# Minibinder variants against a bacterial GntR family transcriptional regulator

Target sequence: MNIVVSNTSGVPIYEQIAKAIKNEILSGDLKENSALPSIRSLASELRVSVITTKRAYEELERDGFIYTLPGKGSYVAEQNKELLMEEKLREIEEKLGEAIDIANSIGLNFEELVGMLKTLKEL

Starting binder sequence: NRILELKIRVIESEIRKAAAKKGENAREYAAVARKLARSSDGDERDDLKADLNLLGEYQTSYINFLAHLHRHLARAQAELAASQ

Predicted structure:
Amino acid sequence: MNIVVSNTSGVPIYEQIAKAIKNEILSGDLKENSALPSIRSLASELRVSVITTKRAYEELERDGFIYTLPGKGSYVAEQNKELLMEEKLREIEEKLGEAIDIANSIGLNFEELVGMLKTLKEL
Amino acid sequence: NRILELKIRVIESEIRKAAAKKGENAREYAAVARKLARSSDGDERDDLKADLNLLGEYQTSYINFLAHLHRHLARAQAELAASQ
Repeated sequence: MNIVVSNTSGVPIYEQIAKAIKNEILSGDLKENSALPSIRSLASELRVSVITTKRAYEELERDGFIYTLPGKGSYVAEQNKELLMEEKLREIEEKLGEAIDIANSIGLNFEELVGMLKTLKEL
Repeated sequence: NRILELKIRVIESEIRKAAAKKGENAREYAAVARKLARSSDGDERDDLKADLNLLGEYQTSYINFLAHLHRHLARAQAELAASQ
């Protein structure tokens, strides 16, 4: 499992680990019911603390991406990828609609709003 | 140019956020270093040393990211000045 921890975003290490594993699950690179590395093994591979890695696994389990079998370890949970993608598209639509409404309320035109979005993406 | 002014505002906002995270990381580094200084358990010490190493790498990353943002700011400011 290849996880790259980026030092440029300021995102907490445990969130980066959780996001990387989540993305591998959603892409199908980690298959349903396959075993994840032990927390200690992954912590050693990534050169991070066991506590940090445990927090990443706890977040993945809370969000339904993995499950834990006592004495056996952590495994990839079943995913409905179509429903999850649809949920994320709806979230994007909602946030963009909110940004448009705010922009309208202060007289920020479409070109200006797009300029702000492009700037954020570049950084 | 209002678009350039907004670009500068966005970059300045990102600089402030990155500077705050750099400060938070420095404080976390200091806290972990104090815990290591008090620790006598070999396994705990190894874990704390690993955390310090990574926090140190993060500090360098924040410094580099701030330099990156300041380069973007300087270019945007030069563009605005040239448009006036």

All structures and outcomes described here were predicted by computation, and none was verified by measurement.

## Asp51→Gln

In the starting design, which served as the first reference, Asp51 on binder helix 2 only grazed target Ser49. With Asp51→Gln adopted, the target was predicted to be held about as tightly. The glutamine found no lasting partner, suggesting that removing the charge alone offered little. The mutation was not kept.

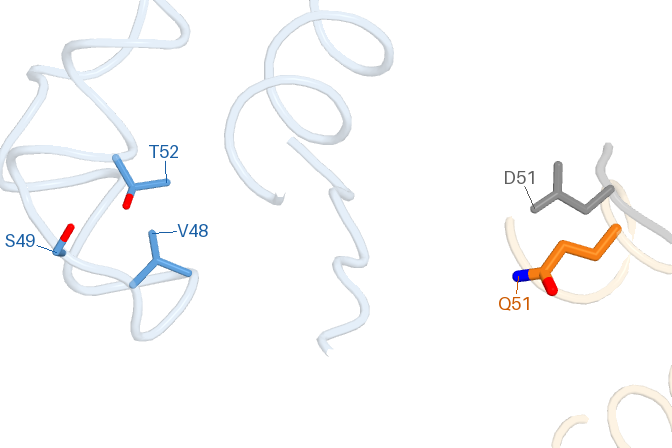
Asp51→Gln near target Val48, Ser49 and Thr52, with the old side chain in gray, the new one in orange and target residues in blue. These views use one predicted model apiece and draw its polar contacts as dashes; a bond that most other predictions lack is treated as absent in the text.

## Arg2→Met

Arg2, on binder helix 1, lay against target Glu112 and formed a salt bridge with it. Arg2→Met yielded a binder predicted to grip less firmly than the reference. The variant could not be placed reliably on the target, but an uncharged methionine would presumably forfeit the salt bridge.

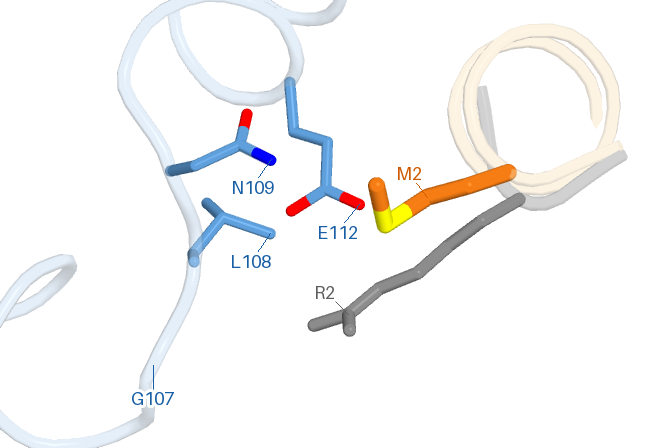
Arg2→Met laid onto the reference pose, near target Leu108 and Glu112.

## Asp51→Phe/Leu54→Asp

On binder helix 2, Asp51 grazed target Ser49 and Leu54 rested on target Val48. Swapping in Asp51→Phe/Leu54→Asp left a stronger predicted binder, which became the reference.

Phe51 lay against target Ile51 and Arg55. Asp54 kept the Val48 contact and hydrogen-bonded to target Ser49, including its backbone, and Thr52. Elsewhere, binder Glu28 gained a salt bridge to target Arg55, and binder Tyr58 a hydrogen bond to target Thr52. A carboxylate plausibly suited these hydroxyl groups, and a ring the nonpolar surface nearby, but neither mutation was tested alone.

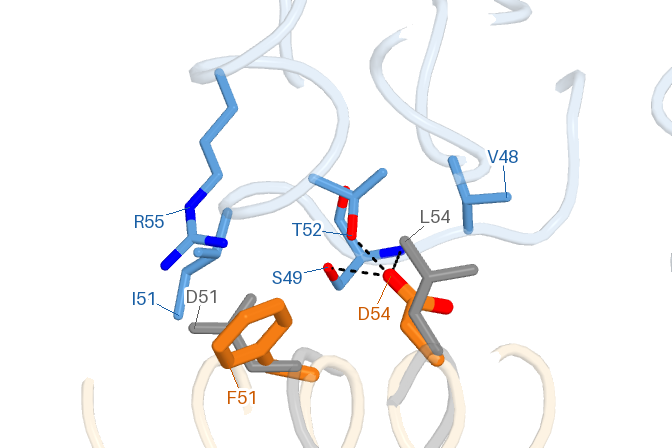
Asp51→Phe/Leu54→Asp with the old binder laid onto the new pose, near target Val48, Ser49, Ile51, Thr52 and Arg55.

## Phe51→Arg/His68→Leu

Binder Phe51 covered target Ile51 and Arg55, while His68, further along helix 2, brushed target Leu123. With both mutations adopted, the predicted hold was far weaker. No dependable pose emerged. A positive charge in place of the ring may have repelled target Arg55, though His68→Leu could also have contributed.

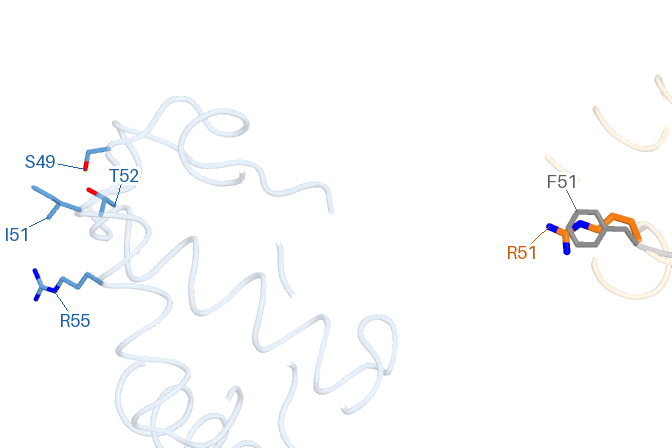
Phe51→Arg near target Ile51 and Arg55.

## Glu28→Asp/Phe65→Ile

Glu28 on binder helix 1 paired with target Arg55, and Phe65 on helix 2 lay over target Ser9 and Gly10. The mutations yielded a binder expected to grip less firmly. Asp28 made no stable contact, perhaps being too short to reach. Ile65 retained only Gly10, and binder Ser61 lost its hydrogen bond to that glycine's backbone.

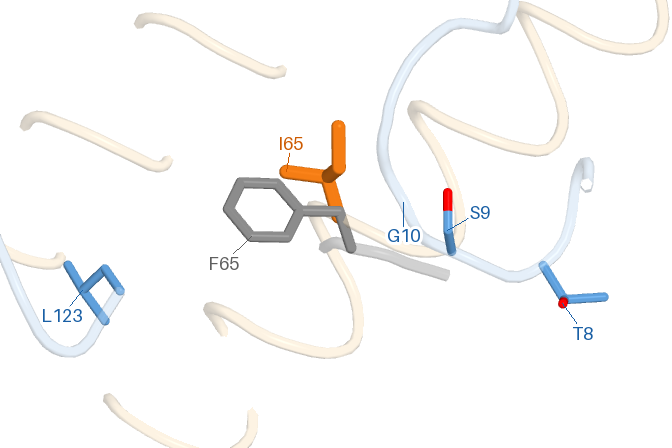
Phe65→Ile near target Thr8, Ser9 and Gly10.

## Leu48→Ile/Phe65→Tyr

Leu48 on binder helix 2 scarcely reached target Ile51, and binder Phe65 covered target Ser9 and Gly10. Swapping in isoleucine and tyrosine left a weaker predicted binder. Both new residues touched what the old ones had, so the contacts did not explain the decline.

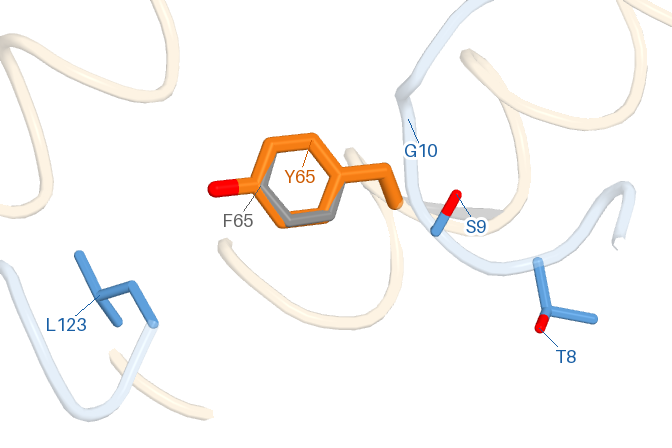
Phe65→Tyr near target Ser9, Gly10 and Leu123.

## Arg2→Asn/Ser61→Asn

Binder Arg2 paired with target Glu112, and Ser61 on helix 2 hydrogen-bonded to the target backbone at Asn7 and Gly10. With asparagine at both positions, the target was predicted to be held more weakly. Asn2 made a hydrogen bond to Glu112, while Asn61 bonded instead to the backbone of target Thr8, Ser9 and Val11. The lost charge pair was a likely cost, as with Arg2→Met.

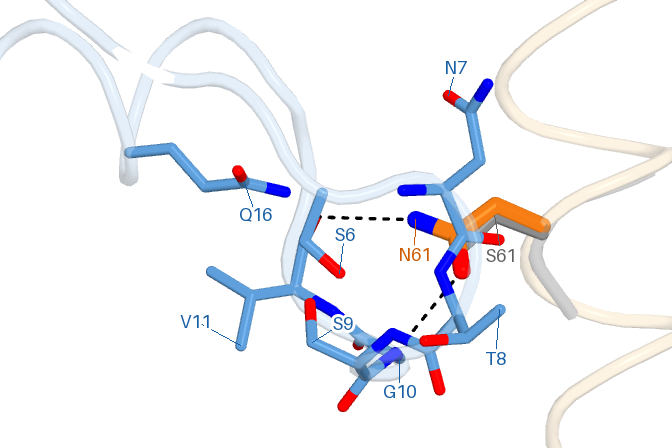
Ser61→Asn beside the target stretch from Ser6 to Val11.

## Lys7→Ala

Lys7 on binder helix 1 leaned on target Thr119. Lys7→Ala yielded a binder predicted to grip far less firmly. Its placement was uncertain, but alanine probably lacked both the reach to cover Thr119 and the charge to complement this acidic target helix.

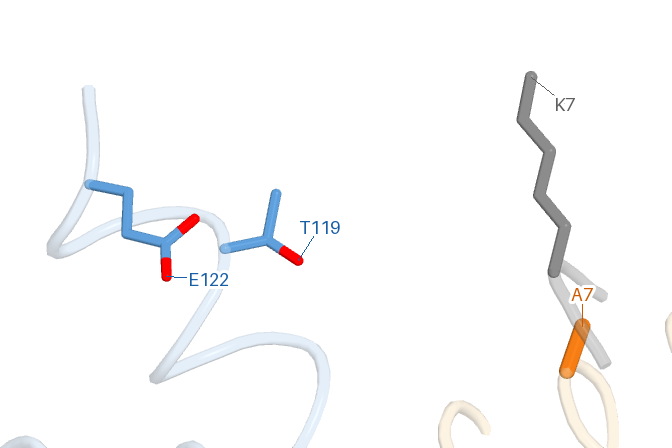
Lys7→Ala near target Thr119 and Glu122.

## Ile3→Arg/Phe51→Val

Ile3 on binder helix 1 touched target Glu111, and binder Phe51 met target Ile51 and Arg55. Swapping in this pair left a much weaker predicted binder, with no trustworthy pose. Valine may have been too small to replace the ring, although its effect could not be separated from that of Arg3.

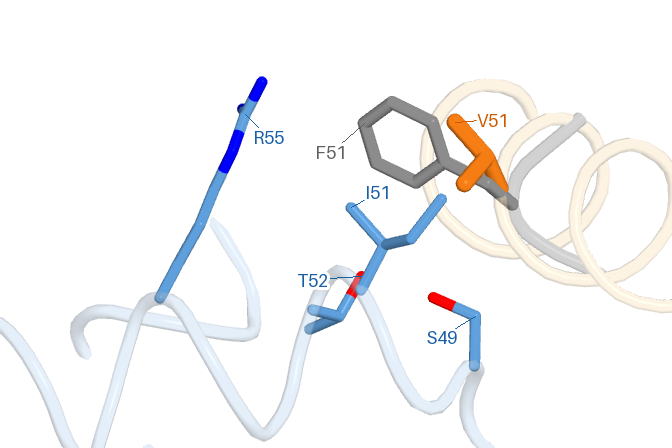
Phe51→Val laid onto the reference pose, near target Ile51 and Arg55.

## Tyr58→Gln/Thr60→Ile

On binder helix 2, Tyr58 rested on target Ile13 and hydrogen-bonded to target Thr52, while Thr60 skimmed target Asn7. With both mutations adopted, the predicted hold was tighter, and this variant became the reference.

Gln58 sat against target Pro12 and hydrogen-bonded to the backbone of Val11 and Ile13. Ile60 still only skimmed Asn7, but binder Asn64 gained a bond to that residue's backbone and a contact with target Thr8. An amide pairing with the loop's exposed backbone seemed a likely benefit, though neither mutation was isolated.

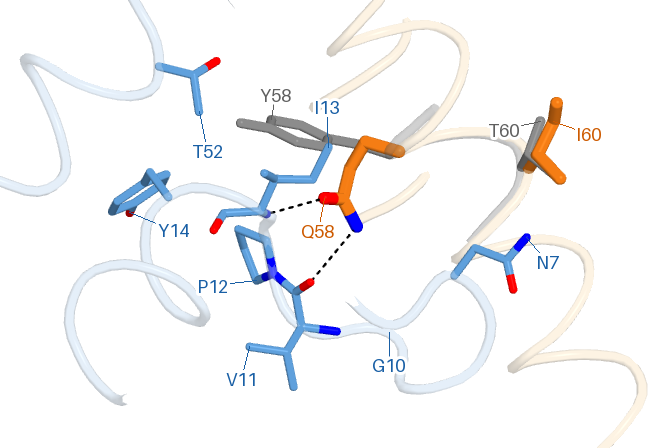
Tyr58→Gln/Thr60→Ile near target Asn7, Val11, Pro12, Ile13 and Thr52.

## Ala50→Arg

Ala50 on binder helix 2 touched target Ser49. Ala50→Arg yielded a binder expected to grip about as firmly, and it was not kept. Arg50 touched the same serine and found no charged partner. Binder Phe51 traded target Arg55 for Ser49, and binder Asn64 lost target Thr8, apparently with little net effect.

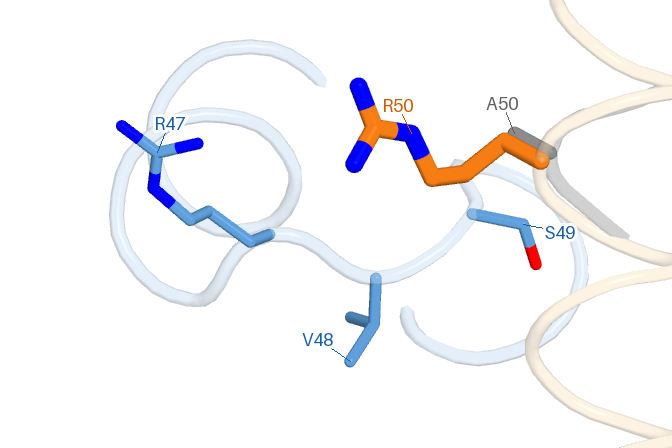
Ala50→Arg near target Arg47, Val48 and Ser49.

## Leu6→Phe/Leu48→Ala

Leu6 on binder helix 1 nestled among target Leu108, Glu112 and Met116, while binder Leu48 hardly reached target Ile51. Swapping in these mutations left a weaker predicted binder. Phe6 met target Met116, Thr119 and Leu120 instead, and Ala48 had no lasting contact. Binder Val10 lost Met116, and binder Lys7 lost a salt bridge to target Glu122, suggesting that the larger ring disturbed the fit along helix 1.

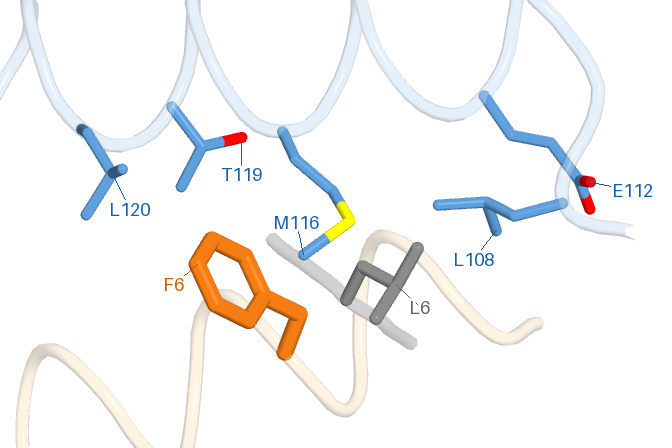
Leu6→Phe among target Leu108, Glu112, Met116, Thr119 and Leu120.

## Lys7→His/Glu28→Trp

Binder Lys7 touched target Thr119 and paired with Glu122, while binder Glu28 paired with target Arg55. With both mutations adopted, the target was predicted to be held far more weakly. The pose was unreliable, but neither ring was likely to preserve the salt bridge it replaced.

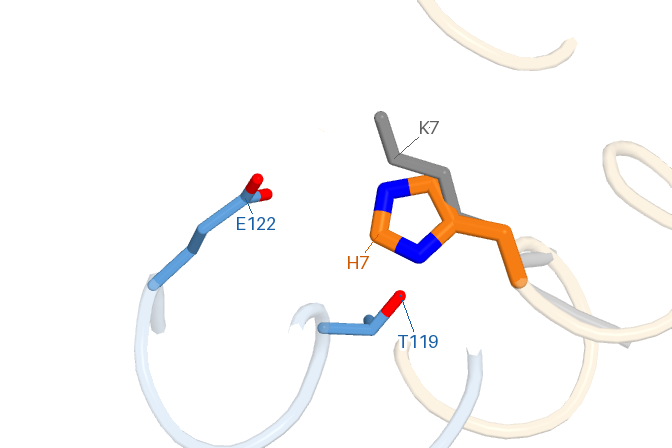
Lys7→His laid onto the reference pose, near target Thr119 and Glu122.

## Arg2→Asn/Glu28→Arg

Binder Arg2 and Glu28 formed salt bridges with target Glu112 and Arg55, respectively. The mutations yielded a binder predicted to grip much less firmly. Asn2 managed a hydrogen bond to Glu112, Arg28 had no stable partner, and binder Phe51 and Asn64 lost touch with target Arg55 and Thr8. The missing charge pairs, perhaps with repulsion between Arg28 and Arg55, probably accounted for the drop.

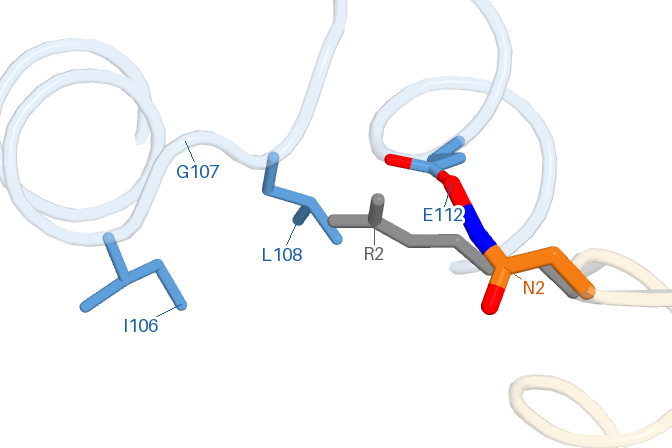
Arg2→Asn near target Leu108 and Glu112.

## Lys7→Asn/Glu14→Phe

On binder helix 1, Lys7 engaged target Thr119 and Glu122, and Glu14 lay against target Leu120 and Leu123. Swapping in this pair left a weaker predicted binder. The new asparagine hydrogen-bonded to Thr119, Phe14 met the same leucines, and binder Asn64 let go of target Asn7 and Thr8. Losing lysine's length and charge again offered a plausible, though unisolated, cause.

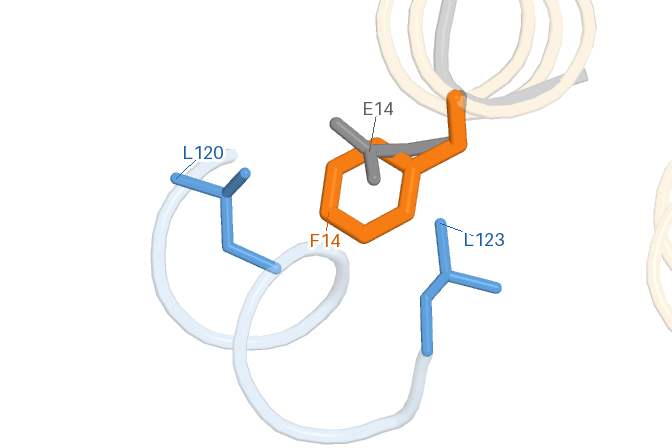
Glu14→Phe near target Leu120 and Leu123.

## Ile11→Glu/Tyr62→Leu

Ile11 on binder helix 1 rested on target Leu123, and Tyr62 on helix 2 on target Gly10. With both mutations adopted, the predicted hold was far weaker. Leu62 still met Gly10, but Glu11 found no partner and the binder shifted, separating its Arg2 from target Glu112 and its Leu6 from target Leu108. Putting a charge into a hydrophobic contact may have driven the shift.

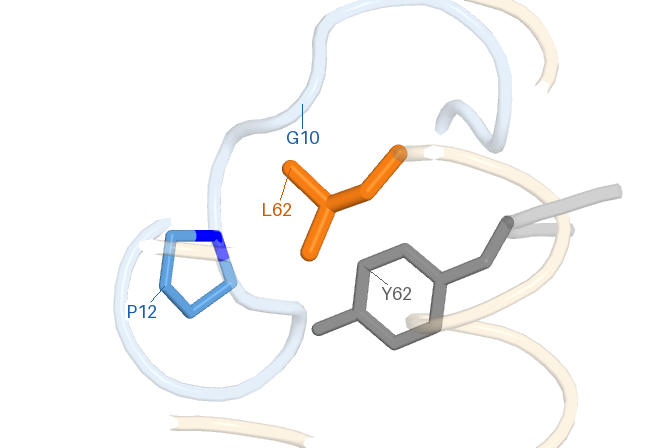
Tyr62→Leu near target Gly10 and Pro12.

## Tyr62→Asn

Binder Tyr62, which lay on target Gly10, was here mutated alone. Tyr62→Asn yielded a binder expected to grip about as firmly, and it was not kept. Asn62 only brushed Gly10, so the ring appeared dispensable. This pointed to Ile11→Glu as the likelier problem in the preceding variant.

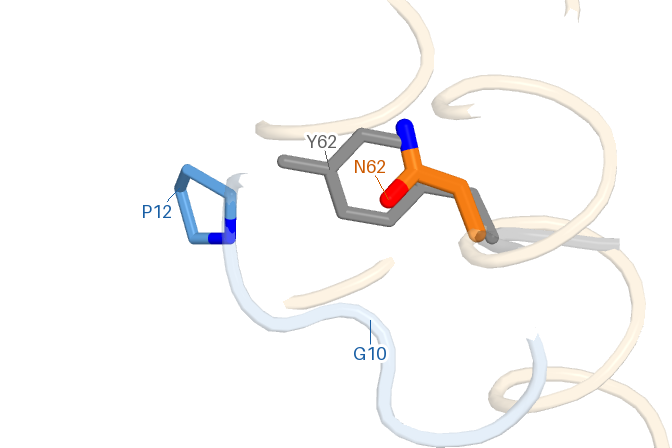
Tyr62→Asn near target Gly10 and Pro12.

## Gln58→Asn

Binder Gln58 touched target Pro12 and bonded to the backbone of Val11 and Ile13. Swapping in Gln58→Asn left a far stronger predicted binder, which became the reference.

Asn58 kept the Pro12 contact and the Ile13 bond but gave up Val11, and binder Phe51 lost target Arg55. In exchange, binder Asp54 reached target Ile13, while binder Glu57 hydrogen-bonded to target Asn7 and binder Ile60 settled against it. An amide shorter by one carbon may have let helix 2 sit closer to the loop.

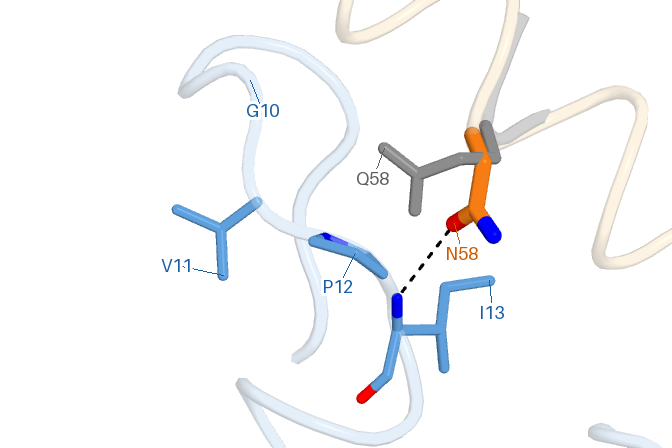
Gln58→Asn near target Val11, Pro12 and Ile13.

## Asp51→Phe/Leu54→Asp/Tyr58→Asn/Thr60→Ile

The best design overall carried these mutations and was predicted, with a confidently modelled interface, to bind far more strongly than the start.

Final binder sequence: NRILELKIRVIESEIRKAAAKKGENAREYAAVARKLARSSDGDERDDLKAFLNDLGENQISYINFLAHLHRHLARAQAELAASQ

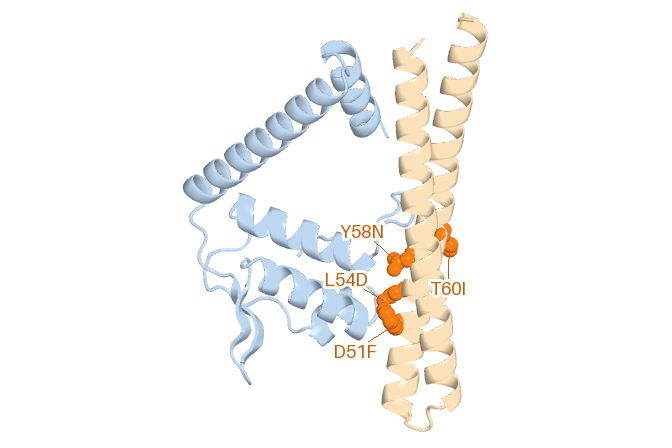
The whole final complex, with the target in pale blue, the binder in pale orange and side chains that differ from the start as orange spheres.

On binder helix 1, the predictions favored aliphatic Leu6, Val10 and Ile11 against target Leu108, Met116, Leu120 and Leu123. Around these they favored long charged side chains: Arg2 at target Glu112, Lys7 at target Thr119 and Glu28 at target Arg55.

On helix 2, they favored short polar side chains facing the target's loops: Asp54 at target Ser49 and the nearby Thr52, Asn58 at the Ile13 backbone, and Ser61 at the backbone around Gly10. Phenylalanine was preferred at binder positions 51 and 65, over target Ile51 and Ser9–Gly10 respectively, while positions 50 and 62 each tolerated a substitution.

The clearest things to avoid were uncharged replacements for binder Arg2 and Lys7. Paired mutations also argued, less directly, against extra bulk at position 6, a charge at 11, the loss of glutamate at 28, and a small or positive side chain at 51.